Reading an antibody interface with an archaeal MoaD/ThiS family protein

The binder, an antibody Fv, covers a surface of this archaeal MoaD/ThiS family protein formed mainly by helices and a neighbouring loop. Methionine, leucine and phenylalanine offer hydrophobic footholds there among many charged side chains.

Target sequence: MKVRIEFYATLREKYGKSIEVECDSTLRGAFMAAAEKLGKDFLKEVFDERGNFRDDRIITVNGRNIKDEMIEKLSENARIAVFPPVAGG

Starting design: VH: QVQLQESGPGLVKPSETLSLTCTVSGFSISSYSNHWVRQAPGKGLEWLGVIDRSGRTTYNTPFTSRLTISVDTSKNQFSLKLSSVTAADTAVYYCARESEYVIDHWGQGTLVTVSS VL: EIVLTQSPDFQSVTPKEKVTITCRASQSVFILLHWYQQKPDQSPKLLIKHLSFLDSGIPSRFSGSGSGTDFTLTINSLEAEDAATYYCQQDYDDLYTFGQGTKLEIK

The predicted pose of the binder on its target:
Amino acid sequence: MKVRIEFYATLREKYGKSIEVECDSTLRGAFMAAAEKLGKDFLKEVFDERGNFRDDRIITVNGRNIKDEMIEKLSENARIAVFPPVAGG
Amino acid sequence: QVQLQESGPGLVKPSETLSLTCTVSGFSISSYSNHWVRQAPGKGLEWLGVIDRSGRTTYNTPFTSRLTISVDTSKNQFSLKLSSVTAADTAVYYCARESEYVIDHWGQGTLVTVSS
Amino acid sequence: EIVLTQSPDFQSVTPKEKVTITCRASQSVFILLHWYQQKPDQSPKLLIKHLSFLDSGIPSRFSGSGSGTDFTLTINSLEAEDAATYYCQQDYDDLYTFGQGTKLEIK
């Protein structure tokens, strides 16, 4: 399926405004596909060392924060937004 | 259904070139990174190299002078050539596909014996 | 160059036992650590990708965990069909490195 990943603030300078990726129906798969385009260091923006999604920044799917909702499957053309770490947080 | 199949001679003489072909089905070879891995009898897995979607190759350090991996997109095949072989190159040779930075499908393997 | 060291090299195990296999990397591999199963005379088969995610069709008795340099494959209730050699593998440094393997046999 095709999804769009949008980058905000300082991530926009590093990775651009957005990319489109072909992935399975999972958020993890979308980020792995993104890393194939952006480089392996991108994985550190979204995963911690245990392979969980990072909780020190905002990641949303279709405008909903992944901390607030369980995202089991992505929909076709889902919009994923990634923000840099929050200050002091 | 994703499938990979190795083919080539099972016996190669010392100092000659080992040449194998992997034929794939269920996916386009140009859409994935594709690997060669070998296993000497009774030993562990040894990665040889990869050819990525752009045709760029990366080889394991001991093999950089002897190994060539190439692709034939029109036949949906990729190939291995290992030059100047010795008995130490006797192994089962696997072709394999990579997706999401992990090898997710393997061929059945083909034994190549290097012997006079 | 990143080296993966598995422990143990060999283990004789009883069905229904919990089995733990470890993999230690010489430097961080982040989340790019995977596990493969190889039964006698067969090709390797992907079990676990990216530390802890089971490949499609893999029984839930298999699990993976760890971080950074220390990783674990667990089989919670061993079945006879799990007799195999298990390999960890990393690809963080653009080289594809396998551990030396851990052979499990049934008592």

Binder residues carry the prefix VH or VL, and unprefixed residues belong to the target. Numbering is sequential along each chain. Each trial edits the parent, the best design so far. All structures and binding effects here come from computation, not measurement.

1. Problem: VL F30I replaces a CDR-L1 ring that lies against the target's L43, K44, F47, D48 and E49. Does the variant outperform the parent? Solution: No, it is predicted to bind far worse. Isoleucine keeps only the packing on K44. Although hydrophobic, it probably lacks the reach to span helix and loop.

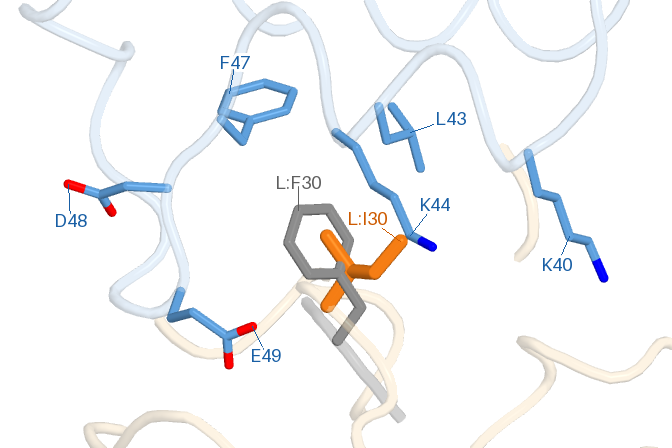
VL F30I is shown near L43, K44 and F47, with the old side chain gray, the new one orange and target residues blue. Only one of the repeated predictions is pictured each time, with dashes for its possible hydrogen bonds; only those that persist from model to model count as bonds in the text.

2. Problem: VH S99T + VL L51V + VL Y92S changes residues that respectively graze E36, rest on R50 and hydrogen-bond to K44. Should we worry about binding? Solution: Yes, it is predicted to worsen. Threonine finds no steady contact, valine only brushes R50, and serine loses the K44 bond. Shortening the two VL side chains may be the cost, but no edit is isolated.

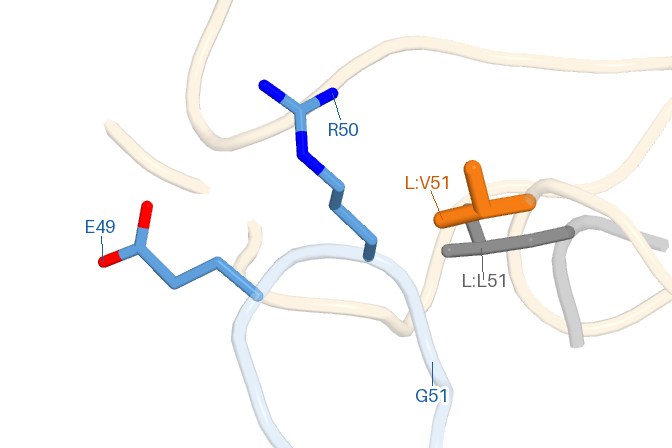
VL L51V is shown with the target's E49, R50 and G51.

3. Problem: VL F30L puts leucine in place of the ring spanning L43, K44 and F47 to E49. True or false: variant and parent bind about equally? Solution: False; predicted binding is far weaker. Leucine holds L43 and K44 but lets go of the loop, suggesting that the broad aromatic face matters.

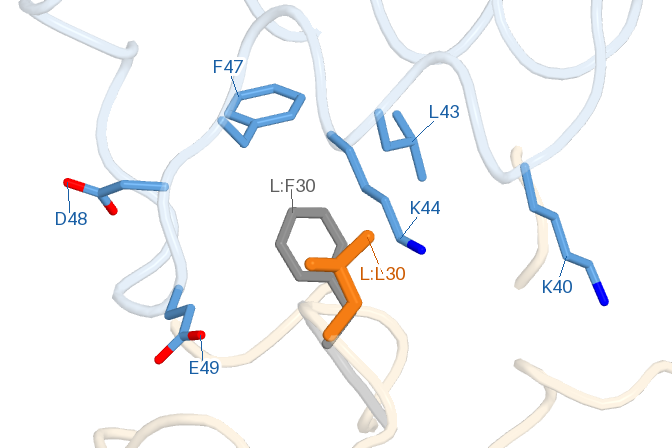
VL F30L is shown beside the target's L43, K44, F47 and E49.

4. Problem: VL S52K lengthens a CDR-L2 serine that has no steady target contact. Would it hurt binding? Solution: No, it is predicted to help, and the variant becomes the parent. Lysine lies against G51 and hydrogen-bonds to N52, while VL H50 gains a hydrogen bond to R28. These additions apparently outweigh a new closeness between positively charged VL K49 and R28.

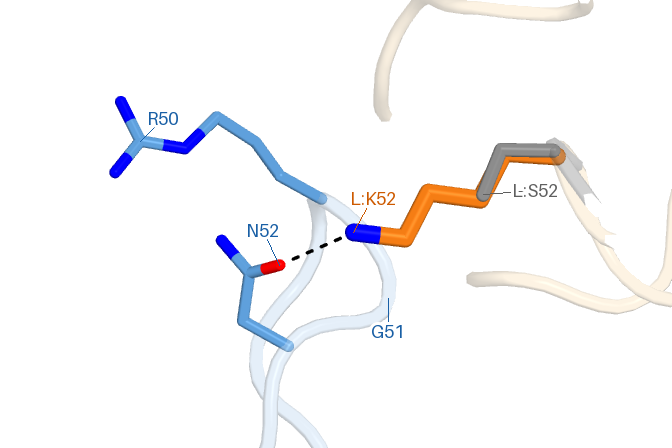
VL S52K is shown with the target's R50, G51 and N52.

5. Problem: VL L51T alters the CDR-L2 leucine resting on R50. Does it improve or worsen binding? Solution: It worsens predicted binding. Threonine, like valine earlier, hardly reaches R50. Leucine's length probably lets it meet the nonpolar stretch of the arginine.

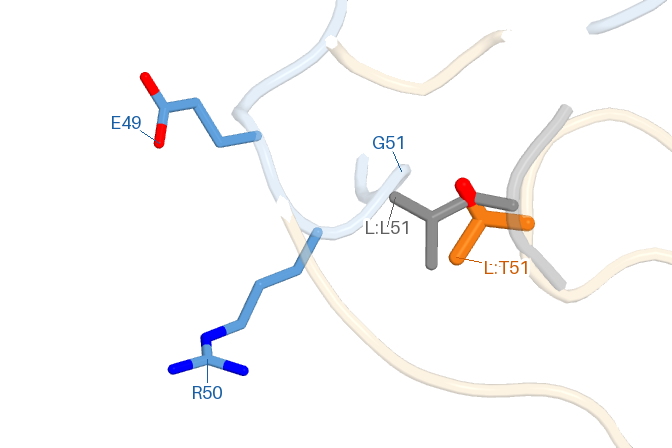
VL L51T is shown near the target's E49, R50 and G51.

6. Problem: VL F53T removes a CDR-L2 ring that leans on R28. Does this variant outperform the parent? Solution: Yes, it is predicted to bind better and is carried forward. Threonine hydrogen-bonds to R28, and the VL H50 bond to R28 now involves backbone. VL K52 replaces VL K49 as the positive charge near R28. This arginine seems to prefer a small polar partner to a ring.

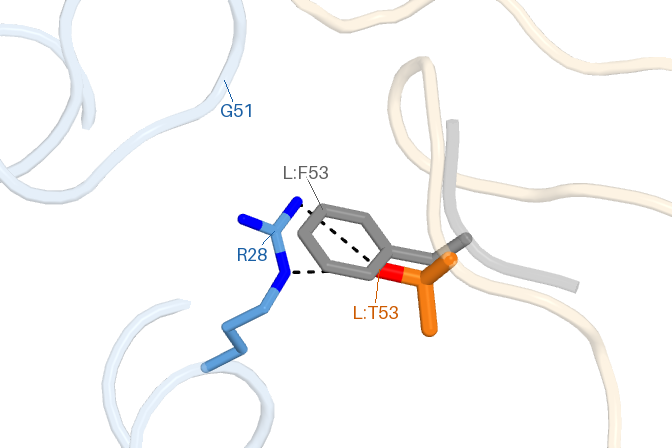
VL F53T is shown with the target's R28 and G51.

7. Problem: VL F30I returns in the new parent, whose ring still covers L43, K44 and F47 to E49. Is there cause for concern? Solution: Yes, predicted binding falls sharply. Isoleucine again holds only K44. The CDR-L2 gains evidently cannot make up for the ring, nor can a new bond from VL Y92 to D41.

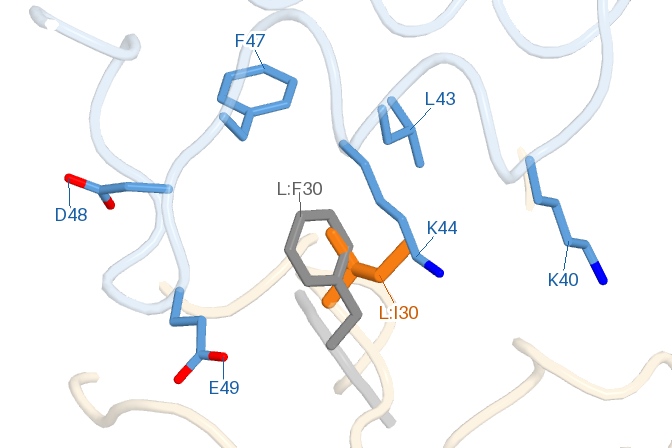
VL F30I is shown beside the target's L43, K44, F47 and E49.

8. Problem: VL I31Y enlarges the CDR-L1 residue that sits against F47. True or false: binding stays about the same? Solution: False; the variant is predicted to bind far worse. Tyrosine touches M32, F47, R50 and G51, but VH Y101 loses E36, VL L32 loses L43, and VL H50 loses its backbone bond to R28. The added bulk probably unseats other parts of the interface.

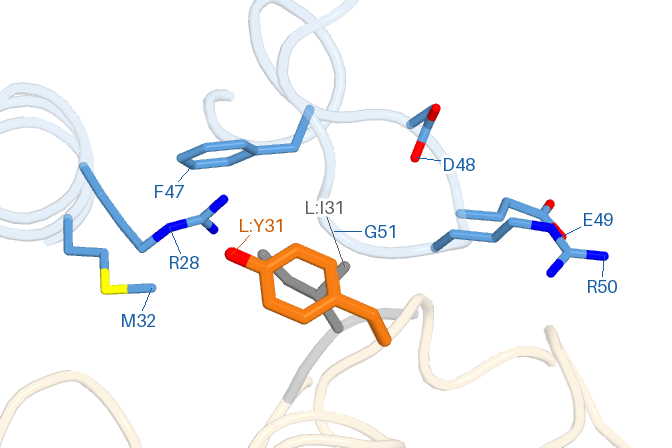
VL I31Y is shown among the target's M32, F47, R50 and G51.

9. Problem: VL I31N makes that same neighbour of F47 polar. Would it hurt binding? Solution: Yes, a large loss is predicted. Asparagine leaves F47 for G51, and both VL H50 and VL T53 lose their bonds to R28. Taken with the tyrosine result, this suggests the site needs a compact hydrophobic side chain.

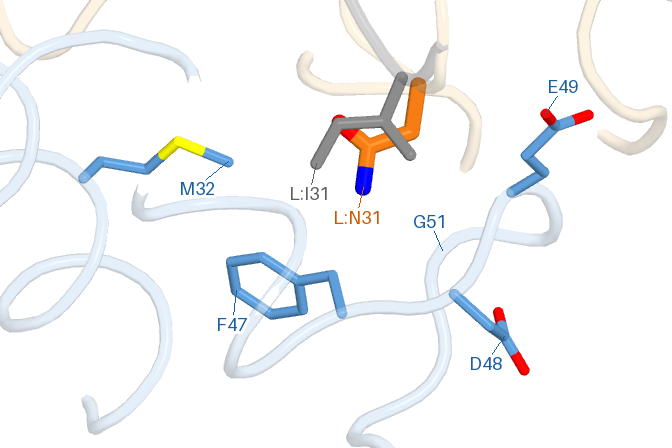
VL I31N is shown with the target's M32, F47 and G51.

10. Problem: VL D93T neutralizes a CDR-L3 aspartate that only grazes K40. Does binding improve or worsen? Solution: Neither; the prediction is neutral, and the parent stays. Threonine also just grazes K40. The neighbouring VL D94 loses its salt bridge to K40, which therefore seems to contribute little overall.

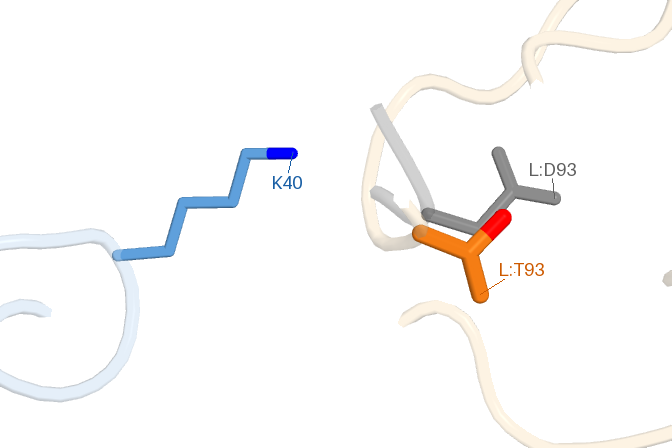
VL D93T is shown near the target's K40.

11. Problem: VL D93Y puts a large ring at the same position on the fringe of K40. Does it outperform the parent? Solution: No, predicted binding is on par, and the edit is not kept. Tyrosine scarcely meets K40, and the VL D94 salt bridge goes again. The position probably tolerates variety because it is peripheral.

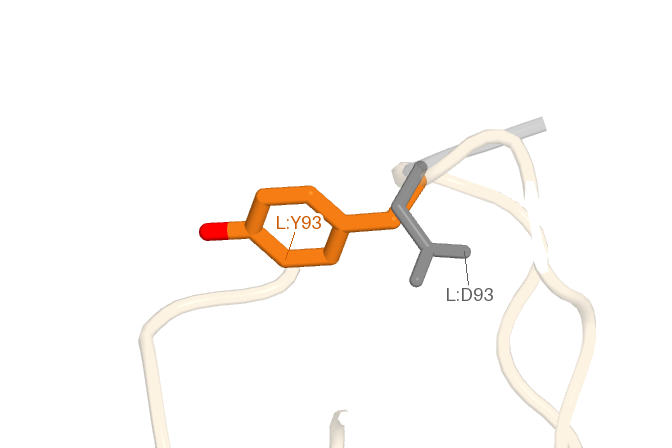
VL D93Y is shown with no target residue close enough to draw.

12. Problem: VL T53S trims a methyl group from the threonine bonded to R28. Should we worry? Solution: No, predicted binding is about the same, and the parent stays. Serine keeps the hydrogen bond, so the hydroxyl appears to be the useful part.

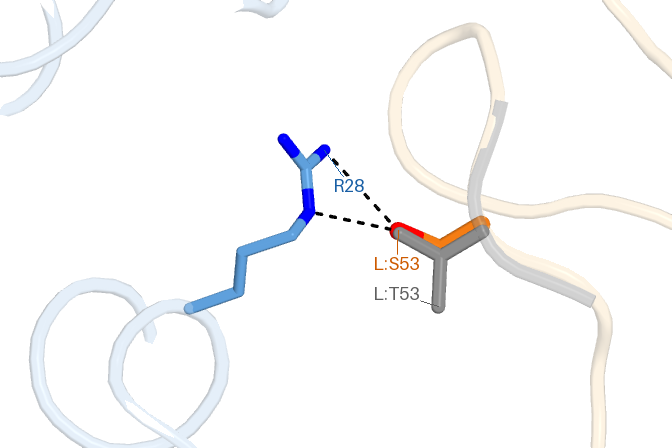
VL T53S is shown beside the target's R28.

13. Problem: VH I29V + VH Y101L + VL D93T edits three loops. The CDR-H1 isoleucine has no steady contact, the CDR-H3 tyrosine lies on A35, E36 and K40 and hydrogen-bonds to the A35 backbone, and the aspartate grazes K40. True or false: variant and parent bind about equally? Solution: False; the variant is predicted to bind better and becomes the parent. Leucine trades A35 for M32 while keeping E36 and K40, and the other two positions gain no contacts. VH E100 leaves M32 and bonds to the D24 backbone, though it and VH E98 now sit near like charges. Hydrophobic pairing of leucine with methionine is a plausible reason, since VL D93T alone is neutral, but the two VH edits are never separated.

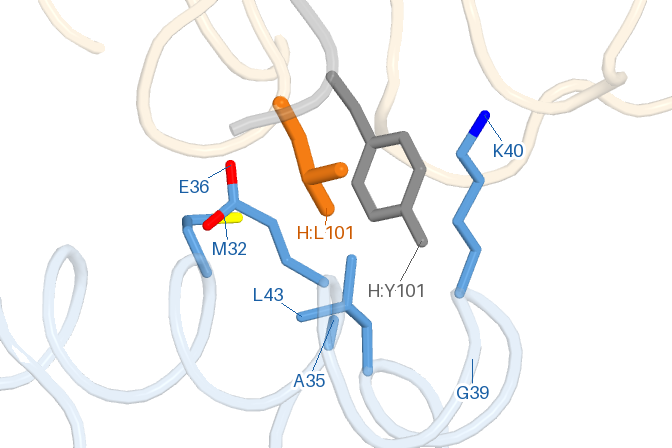
VH Y101L is shown among the target's M32, A35, E36 and K40.

14. Problem: VH S99R + VH L101W + VL T53S replaces a serine grazing E36, the leucine on M32, E36 and K40, and the threonine bonded to R28. Would it hurt binding? Solution: Yes, it is predicted to hurt. Arginine only skims C23, D24 and E36, tryptophan trades M32 for A35, and VH E100 loses its D24 backbone bond. Serine keeps the R28 bond and is neutral alone, so the bulkier CDR-H3 pair is the likelier cause.

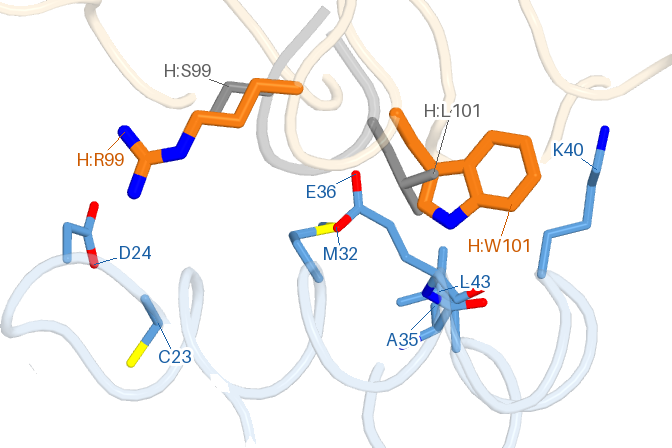
VH S99R + VH L101W is shown with the target's D24, M32, A35 and E36.

15. Problem: VL I31F + VL K52E + VL T53D changes the isoleucine now on F47 and E49, the lysine on G51 and N52, and the threonine bonded to R28. Does binding improve or worsen? Solution: It is predicted to worsen greatly. Aspartate forms a salt bridge with R28, but glutamate gives up G51 and N52. Phenylalanine spreads as tyrosine does in trial 8, and VL H50 again loses its R28 bond. Crowding and lost loop contacts may both contribute.

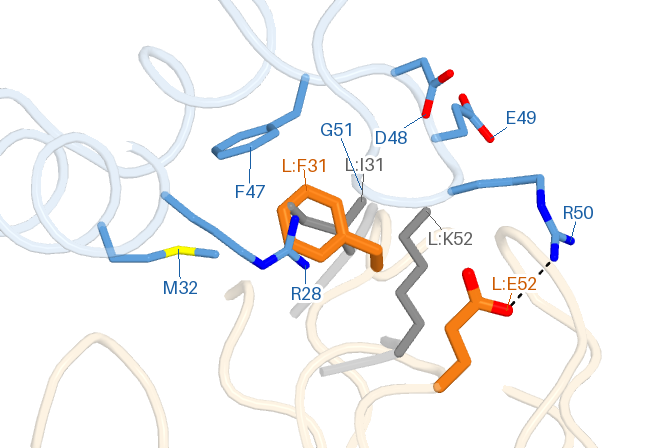
VL I31F + VL K52E is shown with the target's M32, F47, G51 and N52.

16. Problem: VH E100L + VL F30Q + VL L51H replaces a glutamate touching D24, G29 and E36, the ring spanning helix and loop, and the leucine on R50. Does the variant outperform the parent? Solution: No, it is predicted to bind far worse. The new leucine meets A33 and keeps a backbone bond to E36, while glutamine and histidine make only glancing contacts. Earlier trials point to the lost ring as a likely major cost, although this trial cannot apportion it.

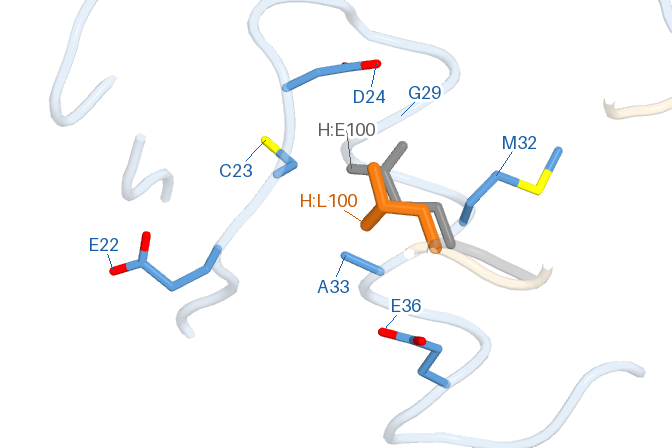
VH E100L is shown near the target's D24, G29, A33 and E36.

17. Problem: VH E100Q + VL I31Y + VL D91N alters that same glutamate, the isoleucine on F47 and E49, and a CDR-L3 aspartate with a backbone bond to K40. Is there reason to worry? Solution: Yes, binding is predicted to worsen. Glutamine hydrogen-bonds to D24 without charge repulsion, and asparagine keeps the K40 bond. Tyrosine touches F47 and G51, while VL H50 loses its R28 bond and VH L101 loses K40. Tyrosine's bulk is again the suspect, perhaps partly offset by the other edits.

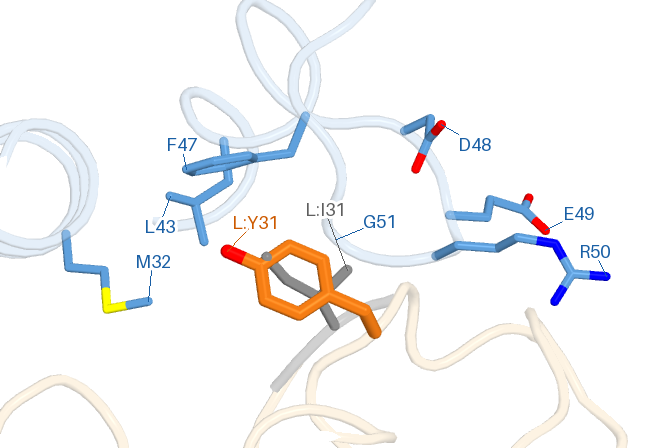
VL I31Y is shown beside the target's F47, E49 and G51.

The best design overall comes from trial 13 and is predicted to bind far better than the start, with a confidently modelled interface. It carries VH I29V + VH Y101L + VL S52K + VL F53T + VL D93T.

Final design: VH: QVQLQESGPGLVKPSETLSLTCTVSGFSVSSYSNHWVRQAPGKGLEWLGVIDRSGRTTYNTPFTSRLTISVDTSKNQFSLKLSSVTAADTAVYYCARESELVIDHWGQGTLVTVSS VL: EIVLTQSPDFQSVTPKEKVTITCRASQSVFILLHWYQQKPDQSPKLLIKHLKTLDSGIPSRFSGSGSGTDFTLTINSLEAEDAATYYCQQDYTDLYTFGQGTKLEIK

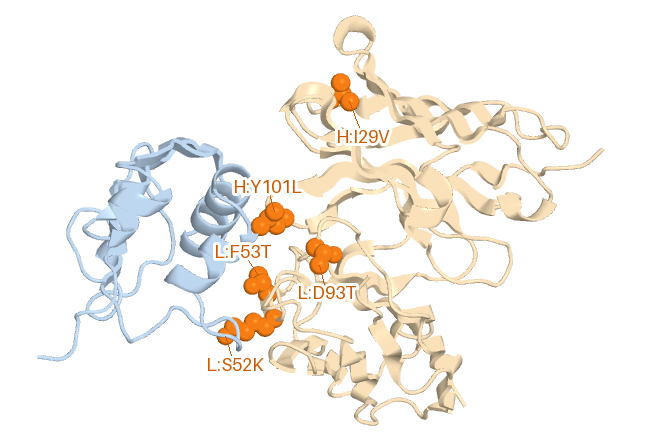
The final complex is shown with the target pale blue, the binder pale orange and side chains that differ from the start as orange spheres.

Against this target, the predictions favor an interface anchored by CDR-L1, with aromatic VL F30 spanning helix and loop and compact, hydrophobic VL I31 against F47. In CDR-L2 they favor leucine at VL 51 for R50, lysine at VL 52 to reach G51 and N52, and a small hydroxyl side chain at VL 53 for R28. Leucine at VH 101 appears to suit M32, though that evidence comes from combined edits, and VL 93 is tolerant. The changes to avoid are removing the ring at VL 30, making VL 31 bulky or polar, shortening VL 51, and enlarging VH 99 and VH 101 together.